Student: The target is LYR motif-containing protein 2 from Micromonas, possibly just one domain of it. The binder is a 75-residue minibinder.
Target sequence: MDLQGFIVRGQVLSLMRQLIRATRNAPSDARAELRAEIRRCFEQAKGHADRVTVKHLLSDGRLKLKMLKEMVGFTT
Starting binder: MSKKELKRKGVKKFLRVFRGMSDILAQAYSEAFAEALAEGKSEEEAEEIGDKALEKESEKILKKYRKILDEYKNV

Structure prediction before any mutation:
């Protein structure tokens, strides 16, 4: 694994952790569904970690994190 | 409708957007990338065009989502 691959994997793991953490403030009836969806997205990417796939995963995940944080702000 | 119930309806709509986002963004990239290659662009140029298409679609999703939140916030 080269240095770029190591850095990118750290970004993916950090993003997944941030998404899961953000669900802590979601309504309880939606929380499990959100976590399941987050885990499924990152699980699907695990075995196919080429550069483009990881780039898209990061872009998709960052948008999801922004949207989730905005939704939580309205529900609390 | 109670404030809590109204916010739960908004969360359900958010969850539908949340689940569909990955496919929508990937499709926007793939269509733009493939079209650029068909036009004779290099793979590097096609990738840049695909990235821009994904970014534009991402902005559309965010705008639609914020409009949904505003509707539920003001009811």
């Amino acid at each position: 694994m080269d240095l770029q691959g190591f850095i990118v994997r750290g970004q993916v793991l950090s993003l997944m952790r941030q998404l899961i953490r953000a669900t802590r403030n979601a309504p309880s009836d939606a929380r499990a569904e959100l976590r399941a969806e987050i885990r499924r997205c990152f699980e699907q990417a695990k075995g196919h970690a080429d550069r483009v796939t990881v780039k898209h995963l990061l872009s998709d995940g960052r948008l999801k994190l922004k949207m989730l944080k905005e939704m939580v702000g309205f529900t609390t | 409708m109670s404030k809590k119930e109204l916010k739960r309806k908004g969360v359900k709509k958010f969850l539908r957007v949340f689940r569909g986002m990955s496919d929508i963004l990937a499709q926007a990239y793939s269509e733009a990338f493939a079209e650029a290659l068909a036009e004779g662009k290099s793979e590097e140029e096609a990738e840049e065009i695909g990235d821009k298409a994904l970014e534009k679609e991402s902005e559309k999703i965010l705008k639609k989502y914020r409009k949904i939140l505003d509707e539920y916030k003001n009811v």
Where does the binder sit?

Tutor: Its two helices lie on a largely helical surface formed by target residues between Asp29 and Cys41, Arg51 and Lys64, and Met67 and Thr75, plus the loop residues Ala26 and Pro27. Greasy target side chains such as Leu34, Met67 and Met71 sit among charged ones such as Glu33, Arg51, Lys55, Asp60 and Glu70. Every structure and every effect on binding discussed here is computed, not measured at the bench. Each variant is compared with the current lead, and replaces it only if predicted to bind better.

Student: Binder Leu15, on helix 1, packs against target Glu33 and Leu34. I would be grateful to learn whether the L15A variant is expected to keep, gain or lose binding.

Tutor: Likely to lose binding, so the lead stays. The model finds no reliable placement for the variant, so its new contacts can't be read. Alanine is much smaller and probably covers less of Leu34.

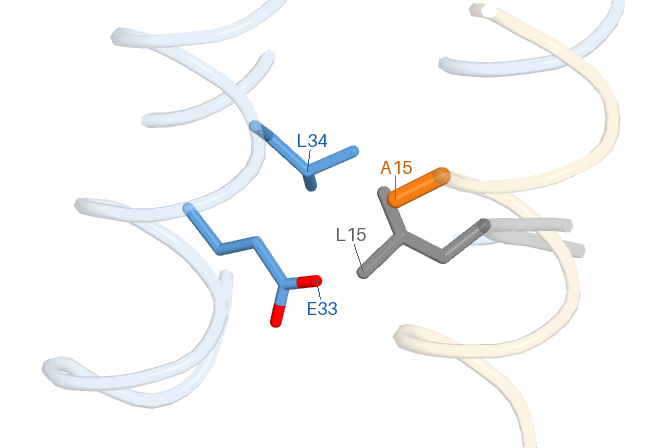
L15A, with the old side chain in gray, the new one in orange and target residues Glu33 and Leu34 in blue. Throughout, dashed lines are the polar contacts of just the one model drawn; the description keeps to bonds found in a majority of the models.

Student: Take M21D, Y29N and L62W together. Binder Met21 packs on target Leu63, Lys64 and Met67; Tyr29 on Val52 and His56; Leu62, on helix 2, on Leu63 and Lys66. Is this variant worse at binding than the current lead?

Tutor: Yes, far worse by prediction, and it is dropped. Again no pose is trustworthy. Aspartate's charge may suit the greasy neighbors of position 21 poorly, but the three mutations can't be separated.

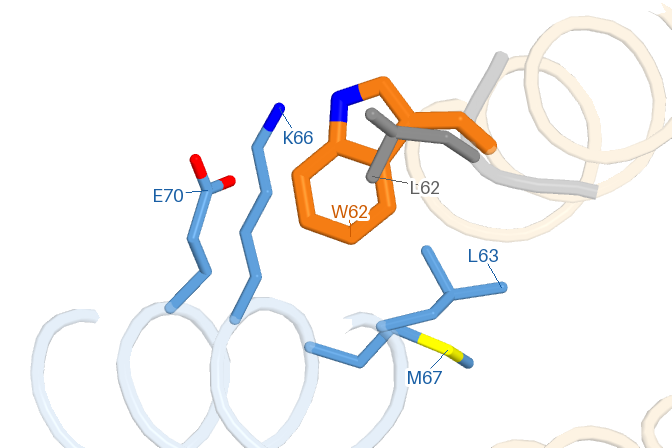
L62W beside target residues Leu63, Lys66, Met67 and Glu70.

Student: Binder Lys73, near the end of helix 2, packs on target Phe74. Should K73R go into the affinity-maturation round?

Tutor: Optional; predicted binding seems unaffected, and the lead keeps its lysine. Arg73 still packs on Phe74. Both side chains are long and positively charged, which probably explains the tie.

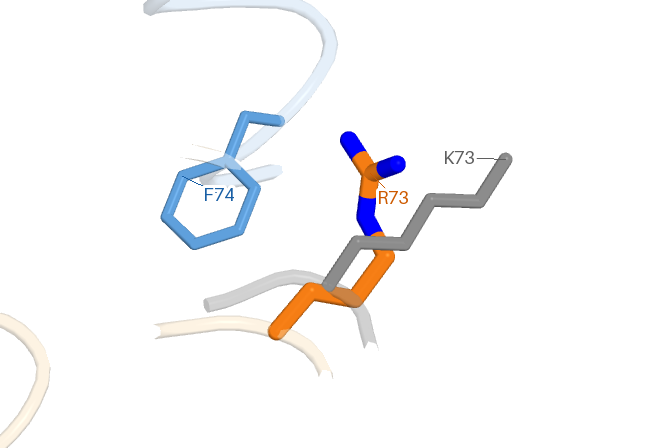
K73R beside target residue Phe74.

Student: Now F18D, R19H and Y65R. Binder Phe18 packs on target Glu37, Ile38 and Lys64. Arg19 forms a salt bridge with Glu33 and packs on Glu37. Tyr65 packs on Met67 and hydrogen-bonds to its backbone. Gain, loss or no change?

Tutor: Loss, and a large one in the predictions, so none is kept. The variant's contacts can't be modelled with confidence. F18D swaps a greasy ring for a negative charge near Glu37, which may hurt, though its share of the loss is unknown.

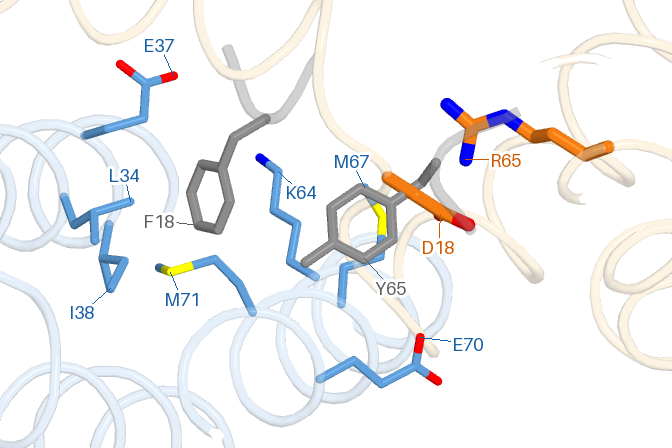
F18D and Y65R, laid onto the earlier design's pose, near target residues including Leu34, Glu37, Ile38, Lys64 and Met67.

Student: Binder Glu47, on helix 2, forms salt bridges with target Arg51 and Lys55. Is the E47K variant expected to keep, gain or lose binding?

Tutor: Likely to lose binding, so Glu47 stays. No dependable pose emerges. The probable reason is charge: lysine brings a positive group towards two positive target residues.

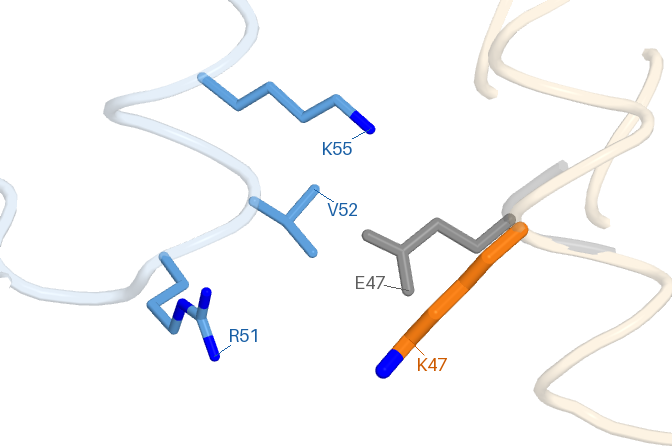
E47K beside target residues Arg51, Val52 and Lys55.

Student: What about F14E, L15K and L54V? Binder Phe14 packs on target Leu34, Met67 and Leu68, Leu15 on Glu33 and Leu34, and Leu54 on His56. Is this variant worse than the current lead?

Tutor: Yes, it is predicted to be far worse, and the lead is unchanged. The new contacts are too uncertain to describe. Two charges replacing greasy side chains near Leu34 could be costly, but no single mutation can be blamed.

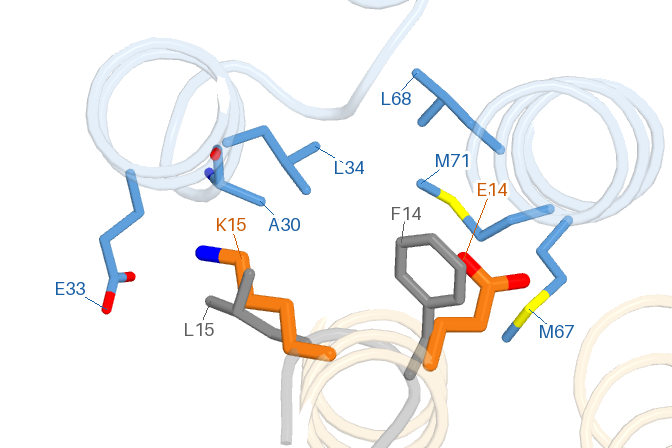
F14E and L15K, laid onto the earlier design's pose, near target residues including Glu33, Leu34, Met67 and Met71.

Student: Next, S22N, L54R and S58K. Binder Ser22 hydrogen-bonds to target Asp60 and Lys64, Leu54 packs on His56, and Ser58 makes only slight contact with Leu63. Should these go into the affinity-maturation round?

Tutor: Yes; together they seem to boost binding greatly, by prediction. All three carry forward in a new lead. Asn22 keeps the Lys64 hydrogen bond and packs on Cys41. Arg54 keeps His56 and adds a salt bridge with Asp60. Lys58 also pairs with Asp60, hydrogen-bonds to Ser59 and packs on Leu63. Elsewhere, binder Asp23 now pairs with target Arg40. Positive charges near Asp60 plausibly help, but the gain belongs to the set.

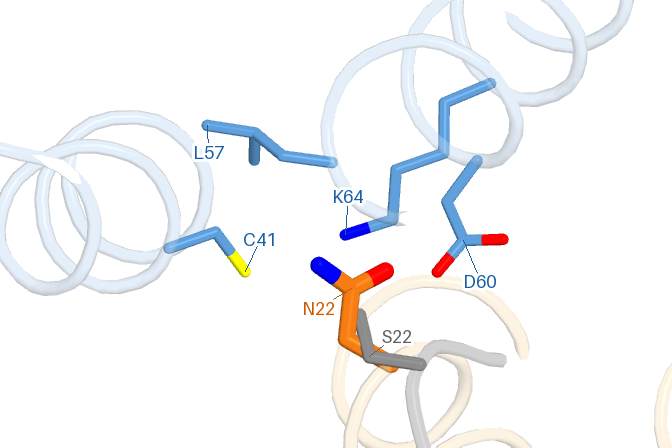
S22N beside target residues Cys41, Leu57, Asp60 and Lys64.

Student: In this lead, binder Arg19 still has its salt bridge with target Glu33 and its packing on Glu37. Gain, loss or no change from R19A?

Tutor: No change predicted, so Arg19 stays. Ala19 still packs on Glu37 but loses the salt bridge, which suggests that this charge pair adds little.

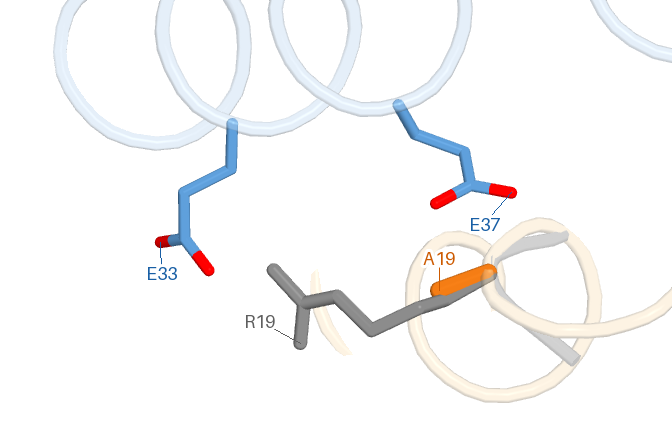
R19A beside target residues Glu33 and Glu37.

Student: Binder Tyr72 only grazes target Met71 and Phe74. Is the Y72M variant expected to keep, gain or lose binding?

Tutor: Likely to keep it; the lead retains Tyr72. Met72 is just as loosely engaged, with Phe74 and Thr75. With so little contact before or after, a tie is unsurprising.

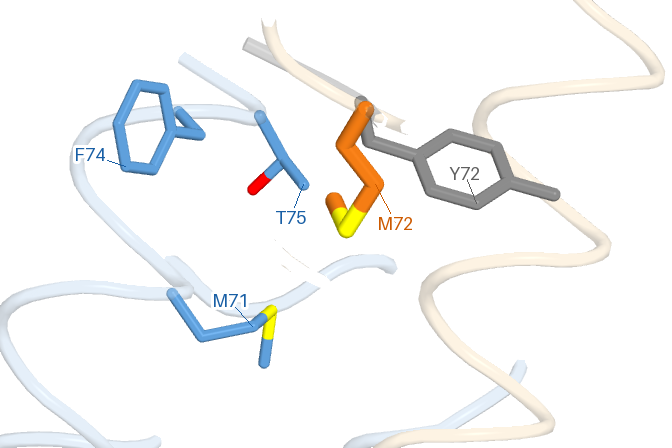
Y72M beside target residues Met71, Phe74 and Thr75.

Student: Consider F14Y, M21N and L69M. Binder Phe14 now packs on target Leu34, Met67, Leu68 and Met71; Met21 on Asp60, Leu63, Lys64 and Met67; Leu69 on Met71. Is this variant worse than the current lead?

Tutor: Yes, far worse in the predictions, and all three are dropped. Its interface can't be modelled reliably. Tyrosine and asparagine both bring polar groups to largely greasy surroundings, a possible cause, but the mutations were not tested apart.

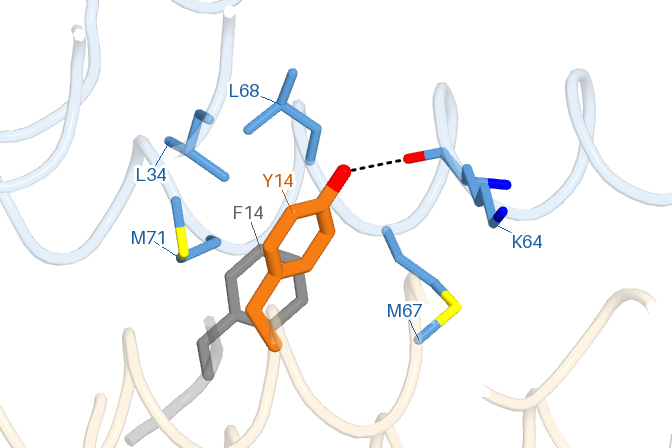
F14Y beside target residues Leu34, Lys64, Met67, Leu68 and Met71.

Student: Then R8T, V11L and R54M. Binder Arg8 packs on target Pro27 and pairs with Asp29, Val11 packs on Pro27 and Thr75, and Arg54 packs on His56 and pairs with Asp60. Should they go into the affinity-maturation round?

Tutor: No; as a set they seem to undermine binding, by prediction, and the lead stands. Leu11 actually gains contact with Ala30 and Met71. Met54 keeps His56 but loses Asp60, while Thr8 hardly reaches Pro27 or Asp29. Losing Arg8's charge opposite Asp29 is one possible cause, unproven in this mixture.

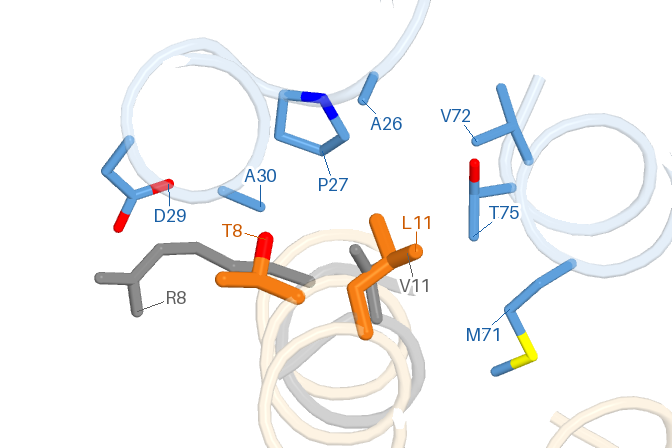
R8T and V11L near target residues including Pro27, Asp29, Ala30, Met71 and Thr75.

Student: Four together: K12R, E59Q, L62I and L69R. Binder Lys12 pairs with target Asp29 and Glu33, Glu59 has no steady contact, Leu62 packs on Leu63, and Leu69 on Met71. Gain, loss or no change?

Tutor: Gain, a plain one by prediction, and all four join the lead. Arg12 keeps only the Asp29 pairing, Gln59 still touches nothing steadily, and Ile62 still packs on Leu63. Arg69 keeps Met71 and adds packing and a salt bridge with Glu70. That new charge pair may contribute, but the mutations came as a group.

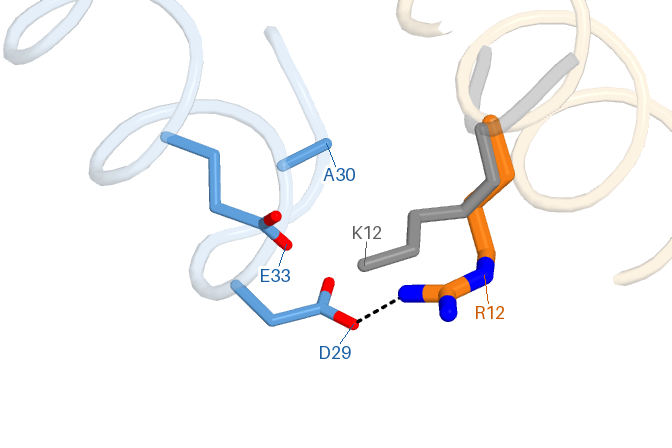
K12R beside target residues Asp29, Ala30 and Glu33.

Student: Y72M comes up again on this new lead, where binder Tyr72 has no steady target contact. Is it now expected to keep, gain or lose binding?

Tutor: Likely to keep it, so Tyr72 remains. Met72 does pack on target Met71 and Phe74, but Phe14 loses Leu34, and Arg8 and Val11 lose Pro27. Those shifts may cancel out.

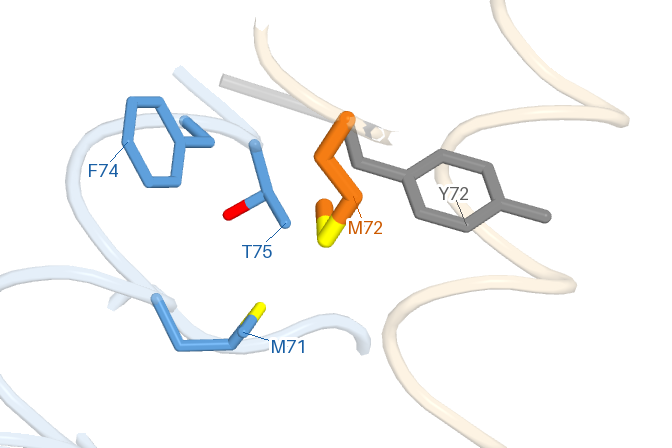
Y72M on the newer lead, beside target residues Met71, Phe74 and Thr75.

Student: Now R12N, Y29R and E47Q. Binder Arg12 pairs with target Asp29, Tyr29 packs on Val52 and His56, and Glu47 pairs with Arg51 and Lys55. Is this variant worse than the current lead?

Tutor: Yes, predicted to be worse, and the lead is unchanged. Asn12 only brushes Ala30, Arg29 keeps His56 but loses Val52, and Gln47 has no steady contact. Replacing an aromatic ring with a charged chain beside Val52 may matter, though the set hides each share.

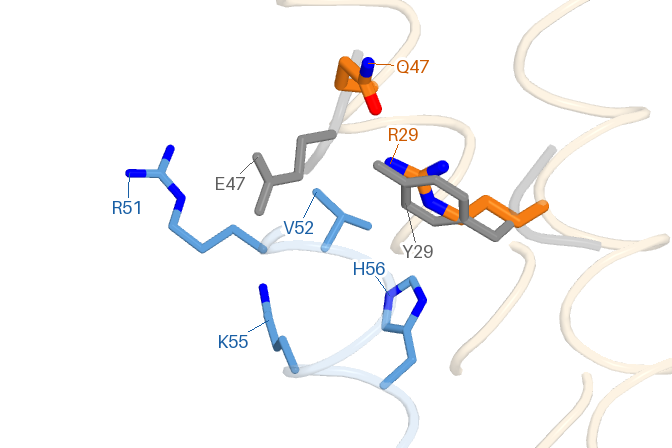
Y29R and E47Q beside target residues Arg51, Val52, Lys55 and His56.

Student: Binder Val11 packs on target Pro27 and Val72. Should V11F go into the affinity-maturation round?

Tutor: Yes; it seems to boost binding, by prediction, and Phe11 enters the lead. It packs on Pro27, Ala30, Leu34, Met71 and Val72. A larger, greasy side chain probably covers more of this greasy patch, and here the mutation stands alone.

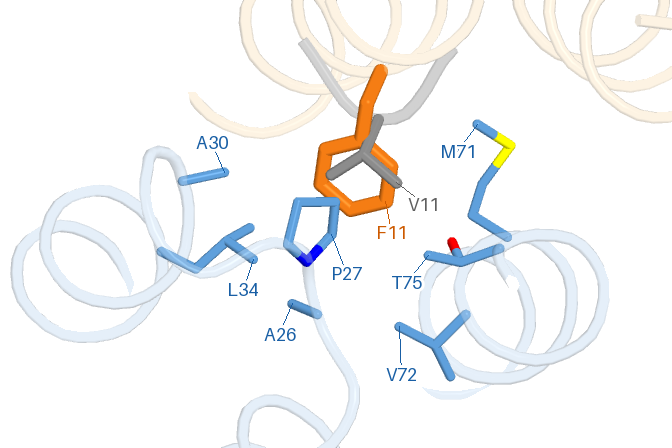
V11F near target residues including Pro27, Ala30, Leu34, Met71 and Val72.

Student: Binder Arg54 packs on target His56, hydrogen-bonds to its backbone and pairs with Asp60. Gain, loss or no change from R54Q?

Tutor: No change predicted; the lead keeps Arg54. Gln54 retains only the packing on His56. The contacts don't show why losing the rest costs nothing.

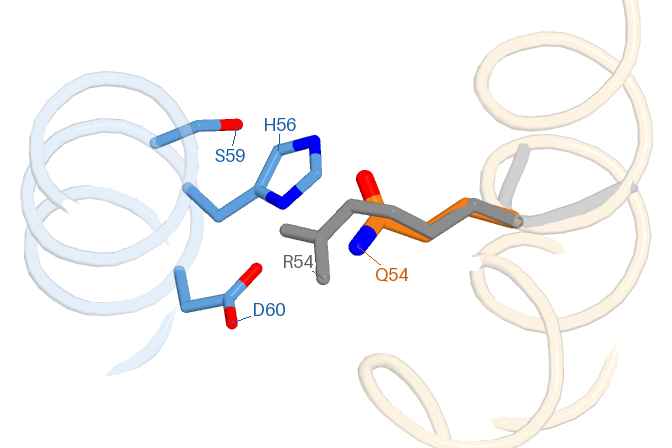
R54Q beside target residues His56, Ser59 and Asp60.

Student: Binder Arg12 now makes only faint contact with target Asp29 and Glu33. Is the R12F variant expected to keep, gain or lose binding?

Tutor: Likely to keep it, so Arg12 stays. Phe12 packs on Asp29 and Ala30, while Arg69 loses its packing on Glu70. Arg12 had little contact to lose, which may be why the swap is tolerated.

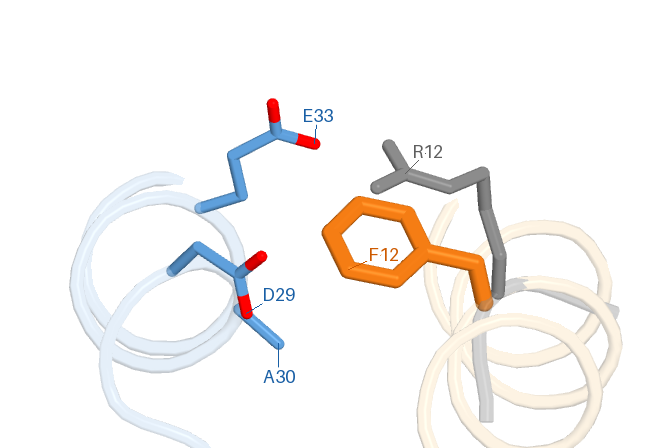
R12F beside target residues Asp29, Ala30 and Glu33.

Student: Back to binder Glu47 and its salt bridges with target Arg51 and Lys55. Is the E47W variant worse than the current lead?

Tutor: No, they're predicted to be comparable, and Glu47 stays. Trp47 has no steady contact, so the contacts alone don't explain the tie. Unlike lysine, though, tryptophan adds no positive charge here.

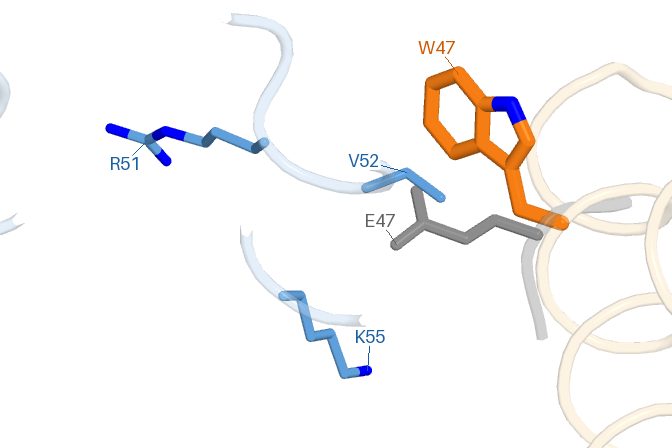
E47W beside target residues Arg51, Val52 and Lys55.

Student: So which design comes out on top?

Tutor: The lead that gained V11F, which also carries S22N, L54R, S58K, K12R, E59Q, L62I and L69R. It is predicted to bind far better than the start.
Final binder: MSKKELKRKGFRKFLRVFRGMNDILAQAYSEAFAEALAEGKSEEEAEEIGDKAREKEKQKIIKKYRKIRDEYKNV

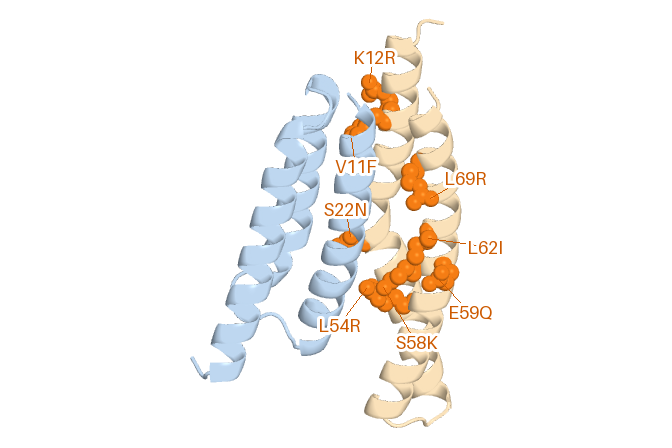
The whole final complex, target in pale blue and binder in pale orange, with side chains that differ from the start as orange spheres.

Student: What does this target want from a binder?

Tutor: The predictions favor a greasy face on helix 1. Position 11 wants a large aromatic against Pro27, Ala30, Leu34, Met71 and Val72, and position 15 wants leucine rather than alanine. Phenylalanine at 14 and 18 and methionine at 21 look worth keeping: polar or charged replacements appeared only in variants predicted far worse, though always in company. Tyrosines 29 and 65 deserve the same caution.

Around that face, polar and positive side chains seem to suit the target's acidic spots: asparagine at 22, arginine at 54 and lysine at 58 near Asp60, and arginine at 69 near Glu70. These arrived in groups, so their separate worth is uncertain, and glutamine at 54 does equally well. Arginine at 8, facing Asp29, is a sensible but unisolated choice.

Avoid lysine at 47, opposite Arg51 and Lys55; glutamate or even tryptophan is tolerated. Positions 12, 19, 72 and 73 look forgiving, since single swaps there change little. And a lost salt bridge isn't always a lost binder: at 19, 47 and 54, the predictions barely register it.